# Reviewing a minibinder against an AbiEii/AbiGii toxin family protein

The starting design was an 81-residue helical minibinder, modelled with its first two helices against a bacterial nucleotidyl transferase of the AbiEii/AbiGii toxin family.

Target sequence: MDAHKLRAALTDISGERDATVKSLKLASLCSTVWAERGVQLVVVGGSAIEILTEGAYVSGDLDLCHATAATLPVRERQEVMGSLGGTGGPRNWQVAGMYVDLLGPAESFARTPFRRVEGPYGEVLLMKPEDLLVERVLVAVYPTENQTARDCARKLIGVILGGALAVDWKEVRRIANLPEYRNFQECAEMVSEIARELKVENPLHPN

Starting design: DRAHLRHLFRIQLEYAREHIKELRDNGEGATPEQIAELEDALDRLQDALDEEDFSPEAQAEGIANLEARIKALQEEVKRRQ

In silico complex, binder last:
């Protein structure tokens, strides 16, 4: 991307007042610039949930992993983020008025490709909702109860059970039973609670 | 077992990151230099955790040290209020 287009994009993002639109704009710009260096980014965590729920949950910052083990050495990472007008680093940045965290390789267990969405400055990869659900439930209870993560998980599950976001419940069950997580009981409890609140059939039976 | 430990440490680092962000965002008592030192320590622990043969013992010790530093800064900030 040439310097003029990059500067115009950063100005546009800085002026964006809708937090979710701002996150999507910045994610698409970062993804495009990093792809020019051979690294594919994926949005994870609360930021991915914000985009997937179209702002029903608002994260307020942008969490980025790389989609494969391939990443930039620290020096190149500093150069790329510096070209985006970023300050801070090497993992925690401010870019265009948003906090951006570079969290290393994505840990994805879903067996289908990352979800793709079109952003204003290019394509954005998102962590799969099956992965996000299981991960957010873990963060909600470990190492101690985390109300912010609990609220995030509950909003994600609510959007799914409300029919606006589809998941493969067999994949949720499989992932939650992996040695990495071992939190199926917690997932089943939260899904059951929200299914009851919404008066819909519970798709994730407890064991 | 090693895969499970990596996940637990990653979650502990995420929890620490949340507290550093809170100090930064509500940071009338925390200086940019104090925040930068905590962020640097967090980044080093994350880099070490991303290594194929990370040391669980070193990781646990580093996280405990980071948590103690965060707590100390939280108390310093509270005292100024």
């Amino acid at each position: 991307m040439d310097a003029h287009k990059l500067r115009a994009a950063l100005t546009d993002i800085s002026g964006e007042r809708d937090a979710t639109v701002k996150s999507l704009k910045l994610a698409s710009l970062c993804s495009t610039v990093w792809a020019e260096r051979g690294v594919q980014l994926v949005v994870v965590g609360g930021s991915a949930i914000e985009i997937l729920t179209e702002g029903a949950y608002v994260s307020g910052d942008l969490d980025l992993c790389h989609a494969t083990a391939a990443t930039l050495p620290v020096r190149e990472r500093q150069e790329v983020m510096g070209s985006l007008g970023g300050t801070g680093g090497p993992r925690n940045w401010q870019v265009a008025g948003m906090y951006v965290d570079l969290l290393g390789p994505a840990e994805s267990f879903a067996r289908t490709p990352f979800r793709r969405v079109e952003g204003p400055y290019g394509e954005v990869l998102l962590m799969k909702p099956e992965d996000l659900l299981v991960e957010r439930v873990l963060v909600a209870v470990y190492p101690t109860e985390n109300q912010t993560a609990r609220d995030c998980a509950r909003k994600l599950i609510g959007v799914i059970l409300g029919g606006a976001l589809a998941v493969d419940w067999k994949e949720v069950r499989r992932i939650a039973n992996l040695p990495e997580y071992r939190n199926f009981q917690e997932c089943a409890e939260m899904v059951s609670e929200i299914a009851r609140e919404l008066k819909v059939e519970n798709p994730l039976h407890p064991n | 077992d090693r895969a499970h430990l990596r996940h637990l440490f990653r979650i502990q680092l995420e929890y620490a990151r949340e507290h550093i962000k809170e100090l930064r965002d509500n940071g009338e008592g925390a200086t940019p230099e104090q925040i930068a030192e905590l962020e640097d320590a967090l980044d080093r622990l994350q880099d070490a955790l991303d290594e194929e043969d990370f040391s669980p013992e070193a990781q646990a010790e580093g996280i405990a040290n980071l948590e103690a530093r965060i707590k100390a800064l939280q108390e310093e900030v509270k005292r100024r209020q």

All structures here were predicted, and every effect on binding was a computational judgment of the modelled interface rather than a measurement.

Helix 1 supplied most contacts. Its His4 and His7 met the target loop around Glu180, Ile11 rested against target Leu138, Val139 and Tyr142, and Lys21 paired with target Asp61, Asp63 and Asp101. Helix 2 presented Asp43, Asp47 and Asp50 to target Arg91. This design was the first running best.

## Trial 1: His4Leu+His7Tyr

His4Leu+His7Tyr made for a worse predicted binder and was dropped. His4 had hydrogen-bonded to the backbone of target Pro179, and His7 to target Glu107. The variant could not be placed reliably, so its contacts offered no explanation.

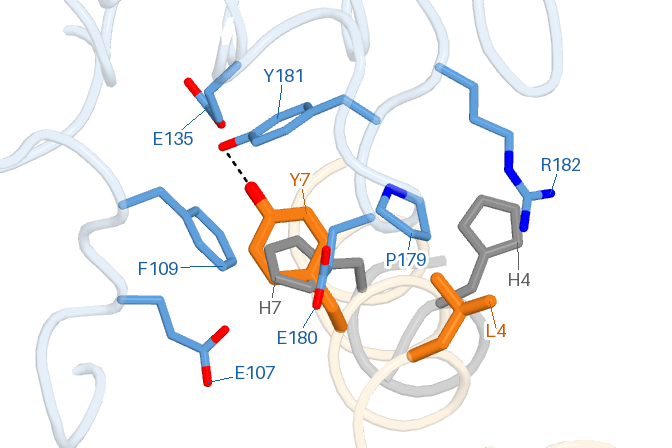
His4Leu+His7Tyr near target Glu107, Pro179 and Glu180, with old side chains gray, new ones orange and target residues blue. Throughout, dashed lines are the polar contacts of just the one model drawn; the text counts only contacts that most of the models share.

## Trial 2: Arg10Tyr

Arg10Tyr was judged equivalent to the running best in predicted binding and was not kept. Helix 1 traded a salt bridge with target Glu107 for packing against that residue and Pro105. New hydrogen bonds from binder Glu22 and Gln46 may have helped compensate.

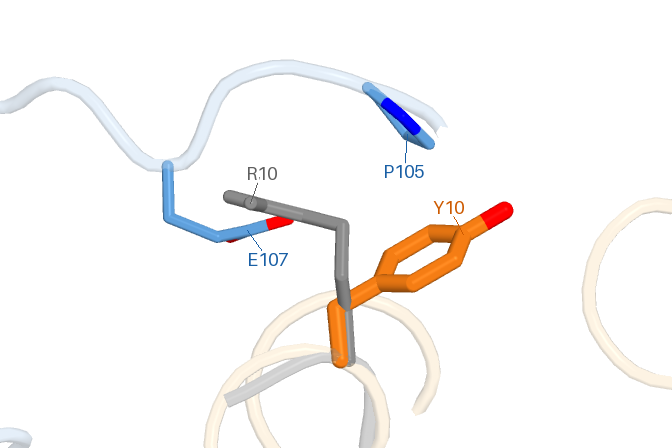
Arg10Tyr beside target Pro105 and Glu107, with the old binder overlaid on the new pose.

## Trial 3: Asp43Thr

The predicted outcome of Asp43Thr was a large improvement, making it the running best. On helix 2, threonine preserved the packing against target Pro90 and Arg91 and added a hydrogen bond to Asn92. Binder Arg17 also gained salt bridges with target Asp63 and Asp101. A small, neutral hydroxyl side chain probably suited this loop because it is easier to shield from water than a carboxylate.

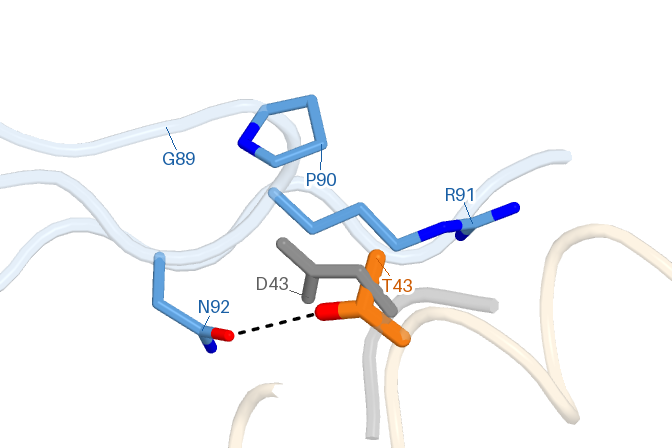
Asp43Thr beside target Pro90, Arg91 and Asn92.

## Trial 4: Glu67Phe

Against the running best, Glu67Phe was predicted to bind worse and was set aside. Glu67, on helix 3, had only grazed target Pro143, and phenylalanine found no consistent partner. That small difference did not explain the loss.

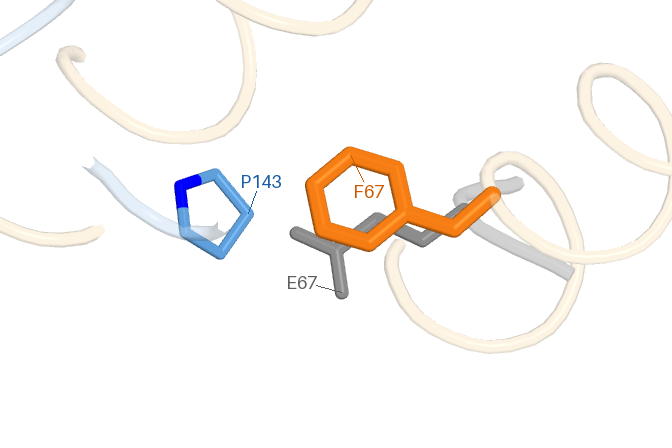
Glu67Phe shown with target Pro143.

## Trial 5: His4Val+Glu39Gln

His4Val+Glu39Gln made for a far better predicted binder and became the running best. His4, by now hydrogen-bonded to target Glu180, gave way to a valine resting against Pro179 and Glu180. On helix 2, Gln39 retained the contact with target Asn92 while shedding a negative charge. Either nonpolar packing or less charge facing an acidic target could have helped, but neither mutation was tested alone.

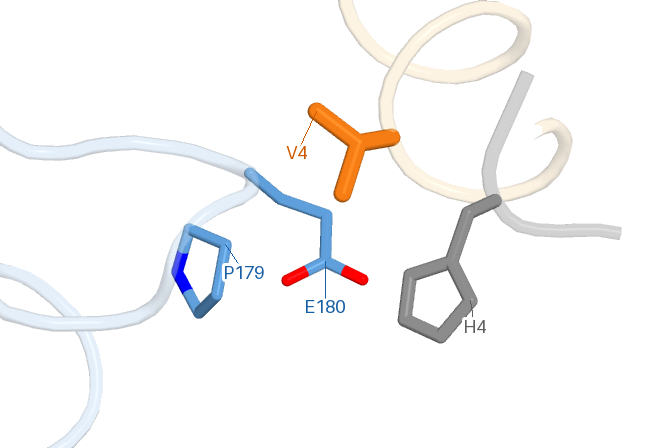
His4Val beside target Pro179 and Glu180.

## Trial 6: Glu67Phe

Retried on the new running best, Glu67Phe was judged equivalent in predicted binding and was not kept. This time the ring lay against target Pro143, which glutamate had only brushed, but the added contact brought no evident benefit.

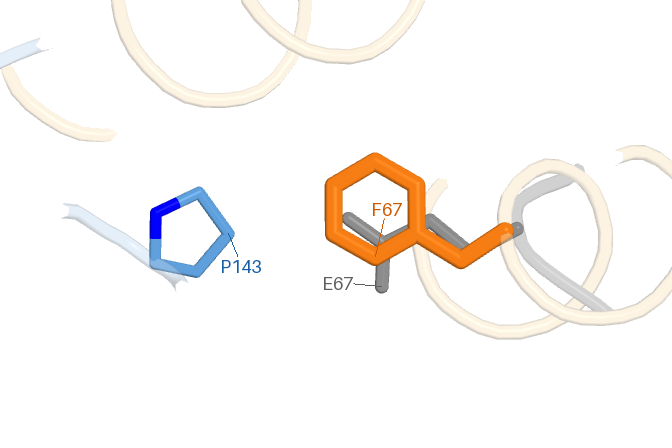
Glu67Phe near target Pro143.

## Trial 7: Arg17Tyr+Lys21His

The predicted outcome of Arg17Tyr+Lys21His was a large loss, and the pair was dropped. Salt bridges from helix 1 to target Asp61, Asp63 and Asp101 gave way to hydrogen bonds, from Tyr17 to all three and from His21 to Asp61. Largely neutral side chains probably could not offset such concentrated negative charge, though each mutation's share was unresolved.

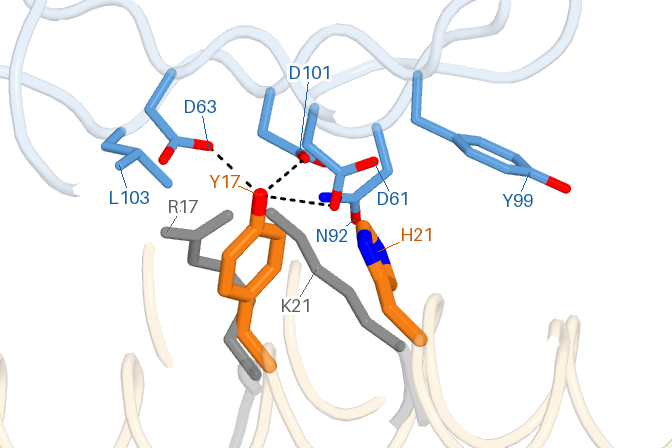
Arg17Tyr+Lys21His facing target Asp61, Asp63 and Asp101.

## Trial 8: His7Asn

Compared with the running best, His7Asn came out level in predicted binding and was not adopted. Asparagine held on to target Glu180 but lost histidine's contacts with Glu107, Phe109 and Tyr181. Binder Arg10 switched from target Glu107 to Glu135 and Tyr181, perhaps making up the difference.

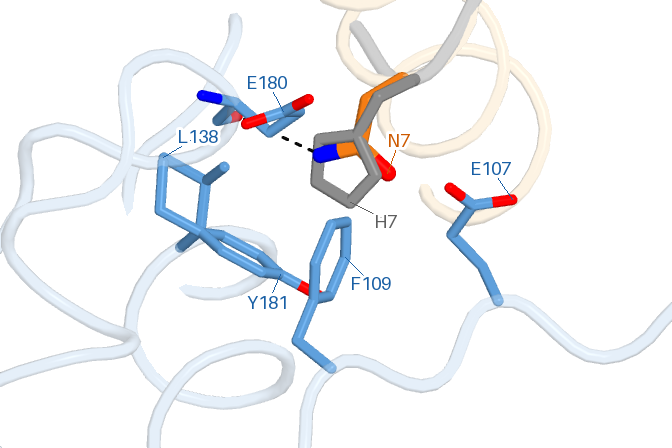
His7Asn among target Glu107, Phe109, Glu180 and Tyr181.

## Trial 9: Tyr15Asn+Glu22Arg

Tyr15Asn+Glu22Arg, both on helix 1, made for a better predicted binder and became the running best. Tyr15 had lain against target Pro143 and Asn146 and hydrogen-bonded to Thr144. Asn15 kept those partners and added hydrogen bonds to the target backbone at Val139, Tyr142 and Thr144. Arg22 bonded to target Thr148, as glutamate had. A short amide suits exposed backbone, but the accompanying charge reversal may also have contributed.

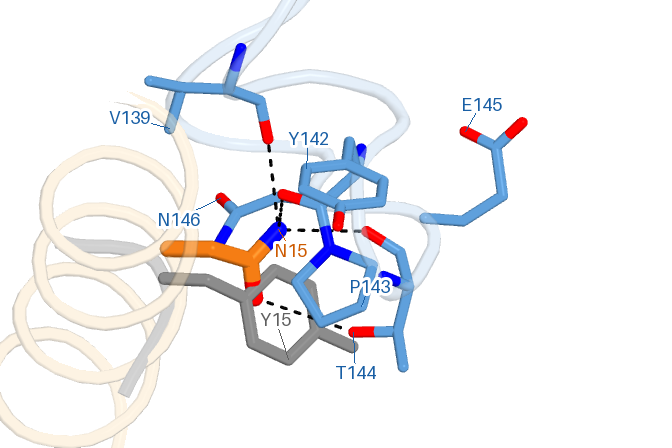
Tyr15Asn beside target Val139, Tyr142, Pro143, Thr144 and Asn146.

## Trial 10: Arg44Glu+Glu67Phe

Predicted binding for Arg44Glu+Glu67Phe was judged equivalent, so the running best stood. Position 44, on helix 2, had no lasting target contact with either charge. Phe67 turned a marginal contact into packing against target Pro143 and Thr144, without a net gain for the pair.

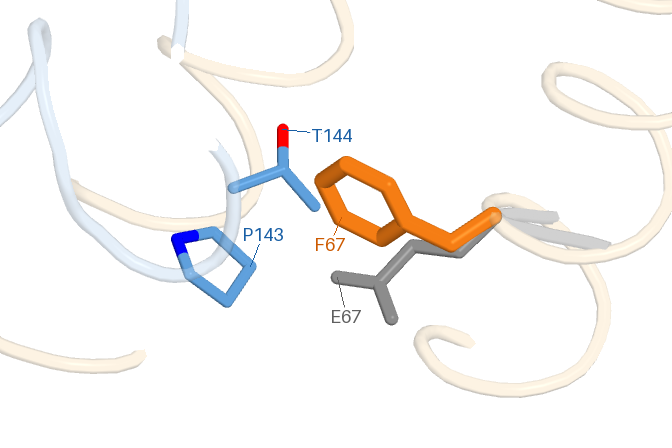
Glu67Phe beside target Pro143 and Thr144.

## Trial 11: His19Leu

His19Leu brought no change in predicted target engagement and was not kept. His19, on helix 1, had hydrogen-bonded to target Thr144 and Asn146, whereas leucine scarcely reached them. Those bonds appeared dispensable, perhaps because binder Asn15 still held the same loop.

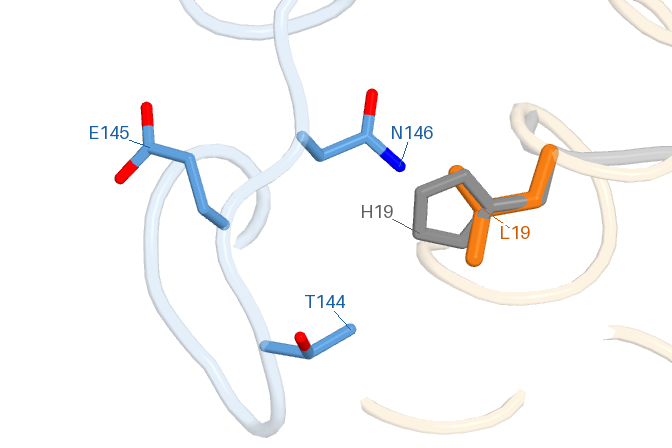
His19Leu near target Thr144 and Asn146.

## Trial 12: Val4Leu+Gln39Asn

Against the running best, Val4Leu+Gln39Asn was predicted to bind about equally and was left out. Leucine took over valine's packing against target Pro179 and Glu180, and the shorter amide still met target Asn92. Both sites seemed to tolerate a size change that preserved their chemistry.

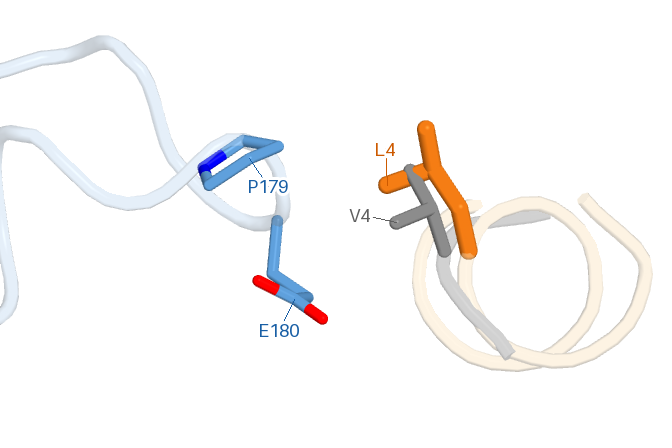
Val4Leu beside target Pro179 and Glu180.

## Trial 13: Ile11Leu

Ile11Leu left predicted binding unchanged and was not carried forward. Leucine stayed against target Leu138 and Tyr142 but exchanged Val139 for Glu135 and Tyr181. This largely hydrophobic patch apparently accepted either branching pattern.

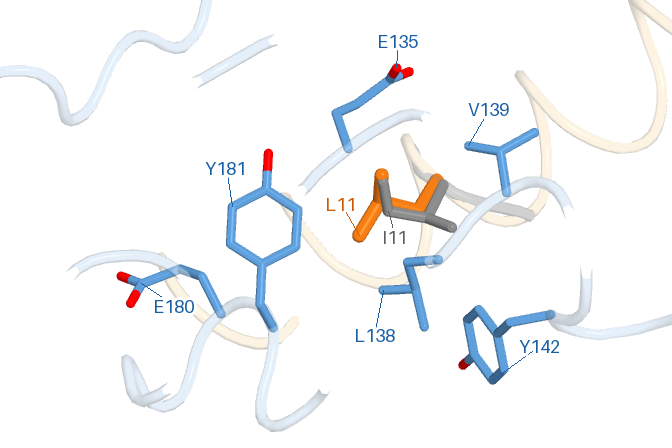
Ile11Leu among target Leu138, Val139, Tyr142 and Tyr181.

## Trial 14: Val4His+Asp47Tyr

Val4His+Asp47Tyr was judged worse than the running best in predicted binding and was dropped. Histidine kept valine's packing partners and bonded to the backbone of target Pro179. Tyr47 replaced a salt bridge to target Arg91 with packing against Val74, Pro90 and Arg91 and a hydrogen bond to Arg77. The lost charge pair, the polar residue at position 4, or both could have outweighed the extra contacts.

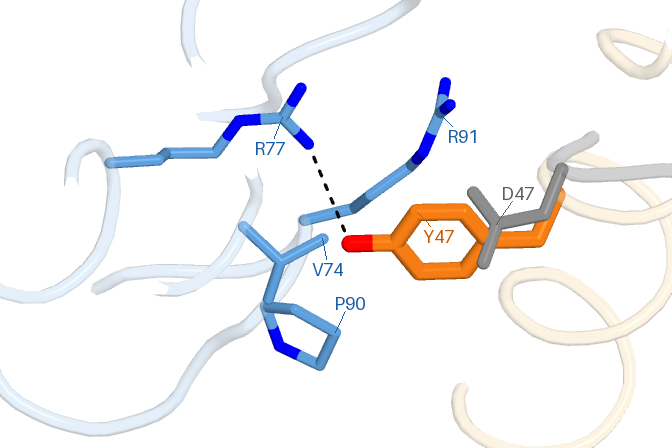
Asp47Tyr near target Val74, Arg77, Pro90 and Arg91.

## Trial 15: Glu14His

The predicted outcome of Glu14His was no change, and it was not kept. On helix 1, glutamate had paired with target Arg136 while sitting near the like-charged Glu135. Histidine retained only the packing against target Val139, so losing an attraction and a repulsion may have balanced out.

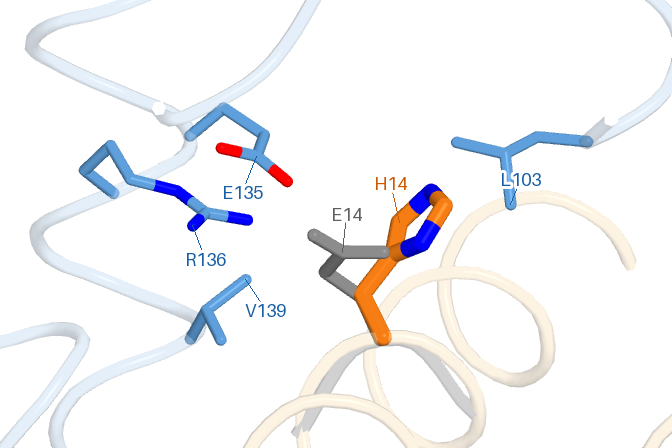
Glu14His beside target Glu135, Arg136 and Val139.

## Trial 16: Gln39Arg+Thr43Ser

Gln39Arg+Thr43Ser roughly matched the running best in predicted binding and was not adopted. Arg39 still lay against target Asn92, while Ser43 kept target Arg91 but lost Pro90 and the hydrogen bond to Asn92. This suggested that threonine's earlier benefit owed more to removing aspartate than to that bond.

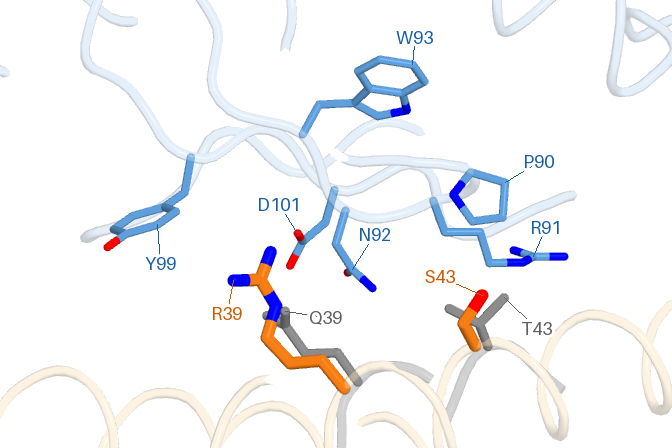
Gln39Arg+Thr43Ser around target Pro90, Arg91 and Asn92.

## Trial 17: His7Tyr+Arg24Val

His7Tyr+Arg24Val made for a far worse predicted binder and was dropped. Tyr7 preserved histidine's packing but lost its hydrogen bond to target Glu107. Further along helix 1, Val24 gave up arginine's salt bridge with target Asp61 and most of its contact with Tyr99. Binder Ile11 and Glu14 also lost packing, suggesting a less well seated helix, for which either mutation could have been responsible.

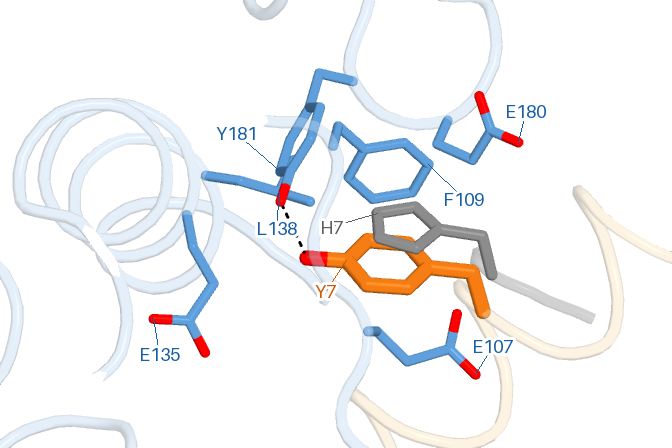
His7Tyr among target Glu107, Phe109, Glu180 and Tyr181.

## Trial 18: Leu8Arg+Lys21Arg

Leu8Arg+Lys21Arg was judged equivalent in predicted binding and was not kept. Where leucine had made only glancing contacts, Arg8 reached target Tyr142 and the backbone of Glu180 and Tyr181. Arg21 added target Asp101 to lysine's salt bridges with Asp61 and Asp63, while binder Arg17 lost its own. The charge pairing seemed merely to have been redistributed.

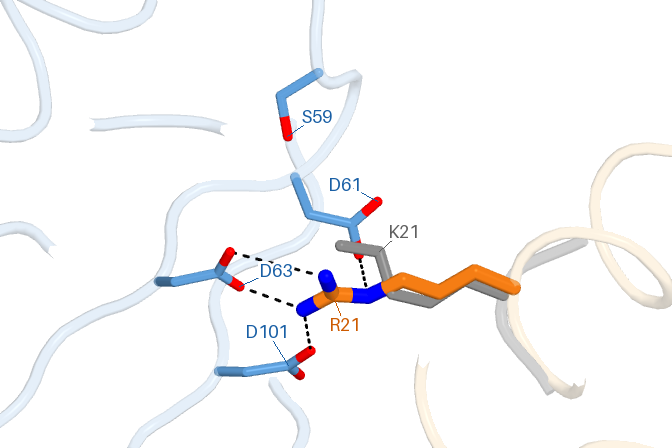
Lys21Arg facing target Asp61, Asp63 and Asp101.

## The final design and what the target wants

The overall best came from trial 9. It carried His4Val+Tyr15Asn+Glu22Arg+Glu39Gln+Asp43Thr and was predicted to bind far better than the starting design.

Final design: DRAVLRHLFRIQLENAREHIKRLRDNGEGATPEQIAELQDALTRLQDALDEEDFSPEAQAEGIANLEARIKALQEEVKRRQ

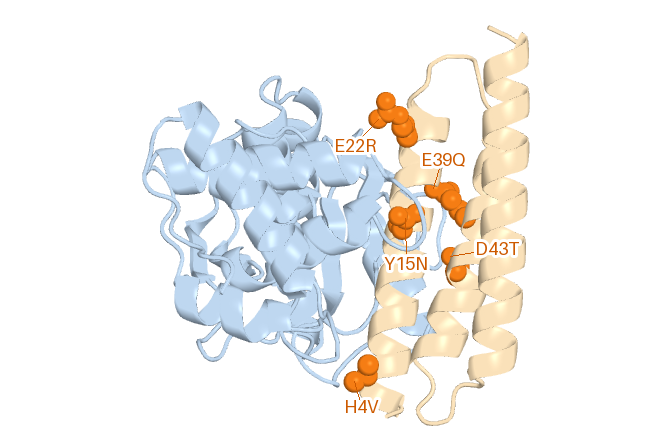
The final complex, with the target pale blue, the binder pale orange and side chains that differ from the start as orange spheres.

On helix 1, the predictions favored positive charge at binder positions 17, 21 and 24, facing the target's aspartate cluster. They also favored aliphatic side chains at 4 and 11 and a small amide at 15 against the target backbone, although Val4 and Asn15 each arrived with a second mutation. Position 7 accepted histidine or asparagine, and 8, 10, 14 and 19 tolerated the replacements tried.

On helix 2, they favored a small, neutral side chain at 43, the only improvement isolated to one mutation. The best design also had an amide at 39 and aspartates at 47 and 50 paired with target Arg91. Phenylalanine at 67 on helix 3 never helped.

The combinations to avoid, according to the predictions, were those that removed the charges at 17 and 21, paired Tyr7 with Leu4 or Val24, or paired His4 with Tyr47.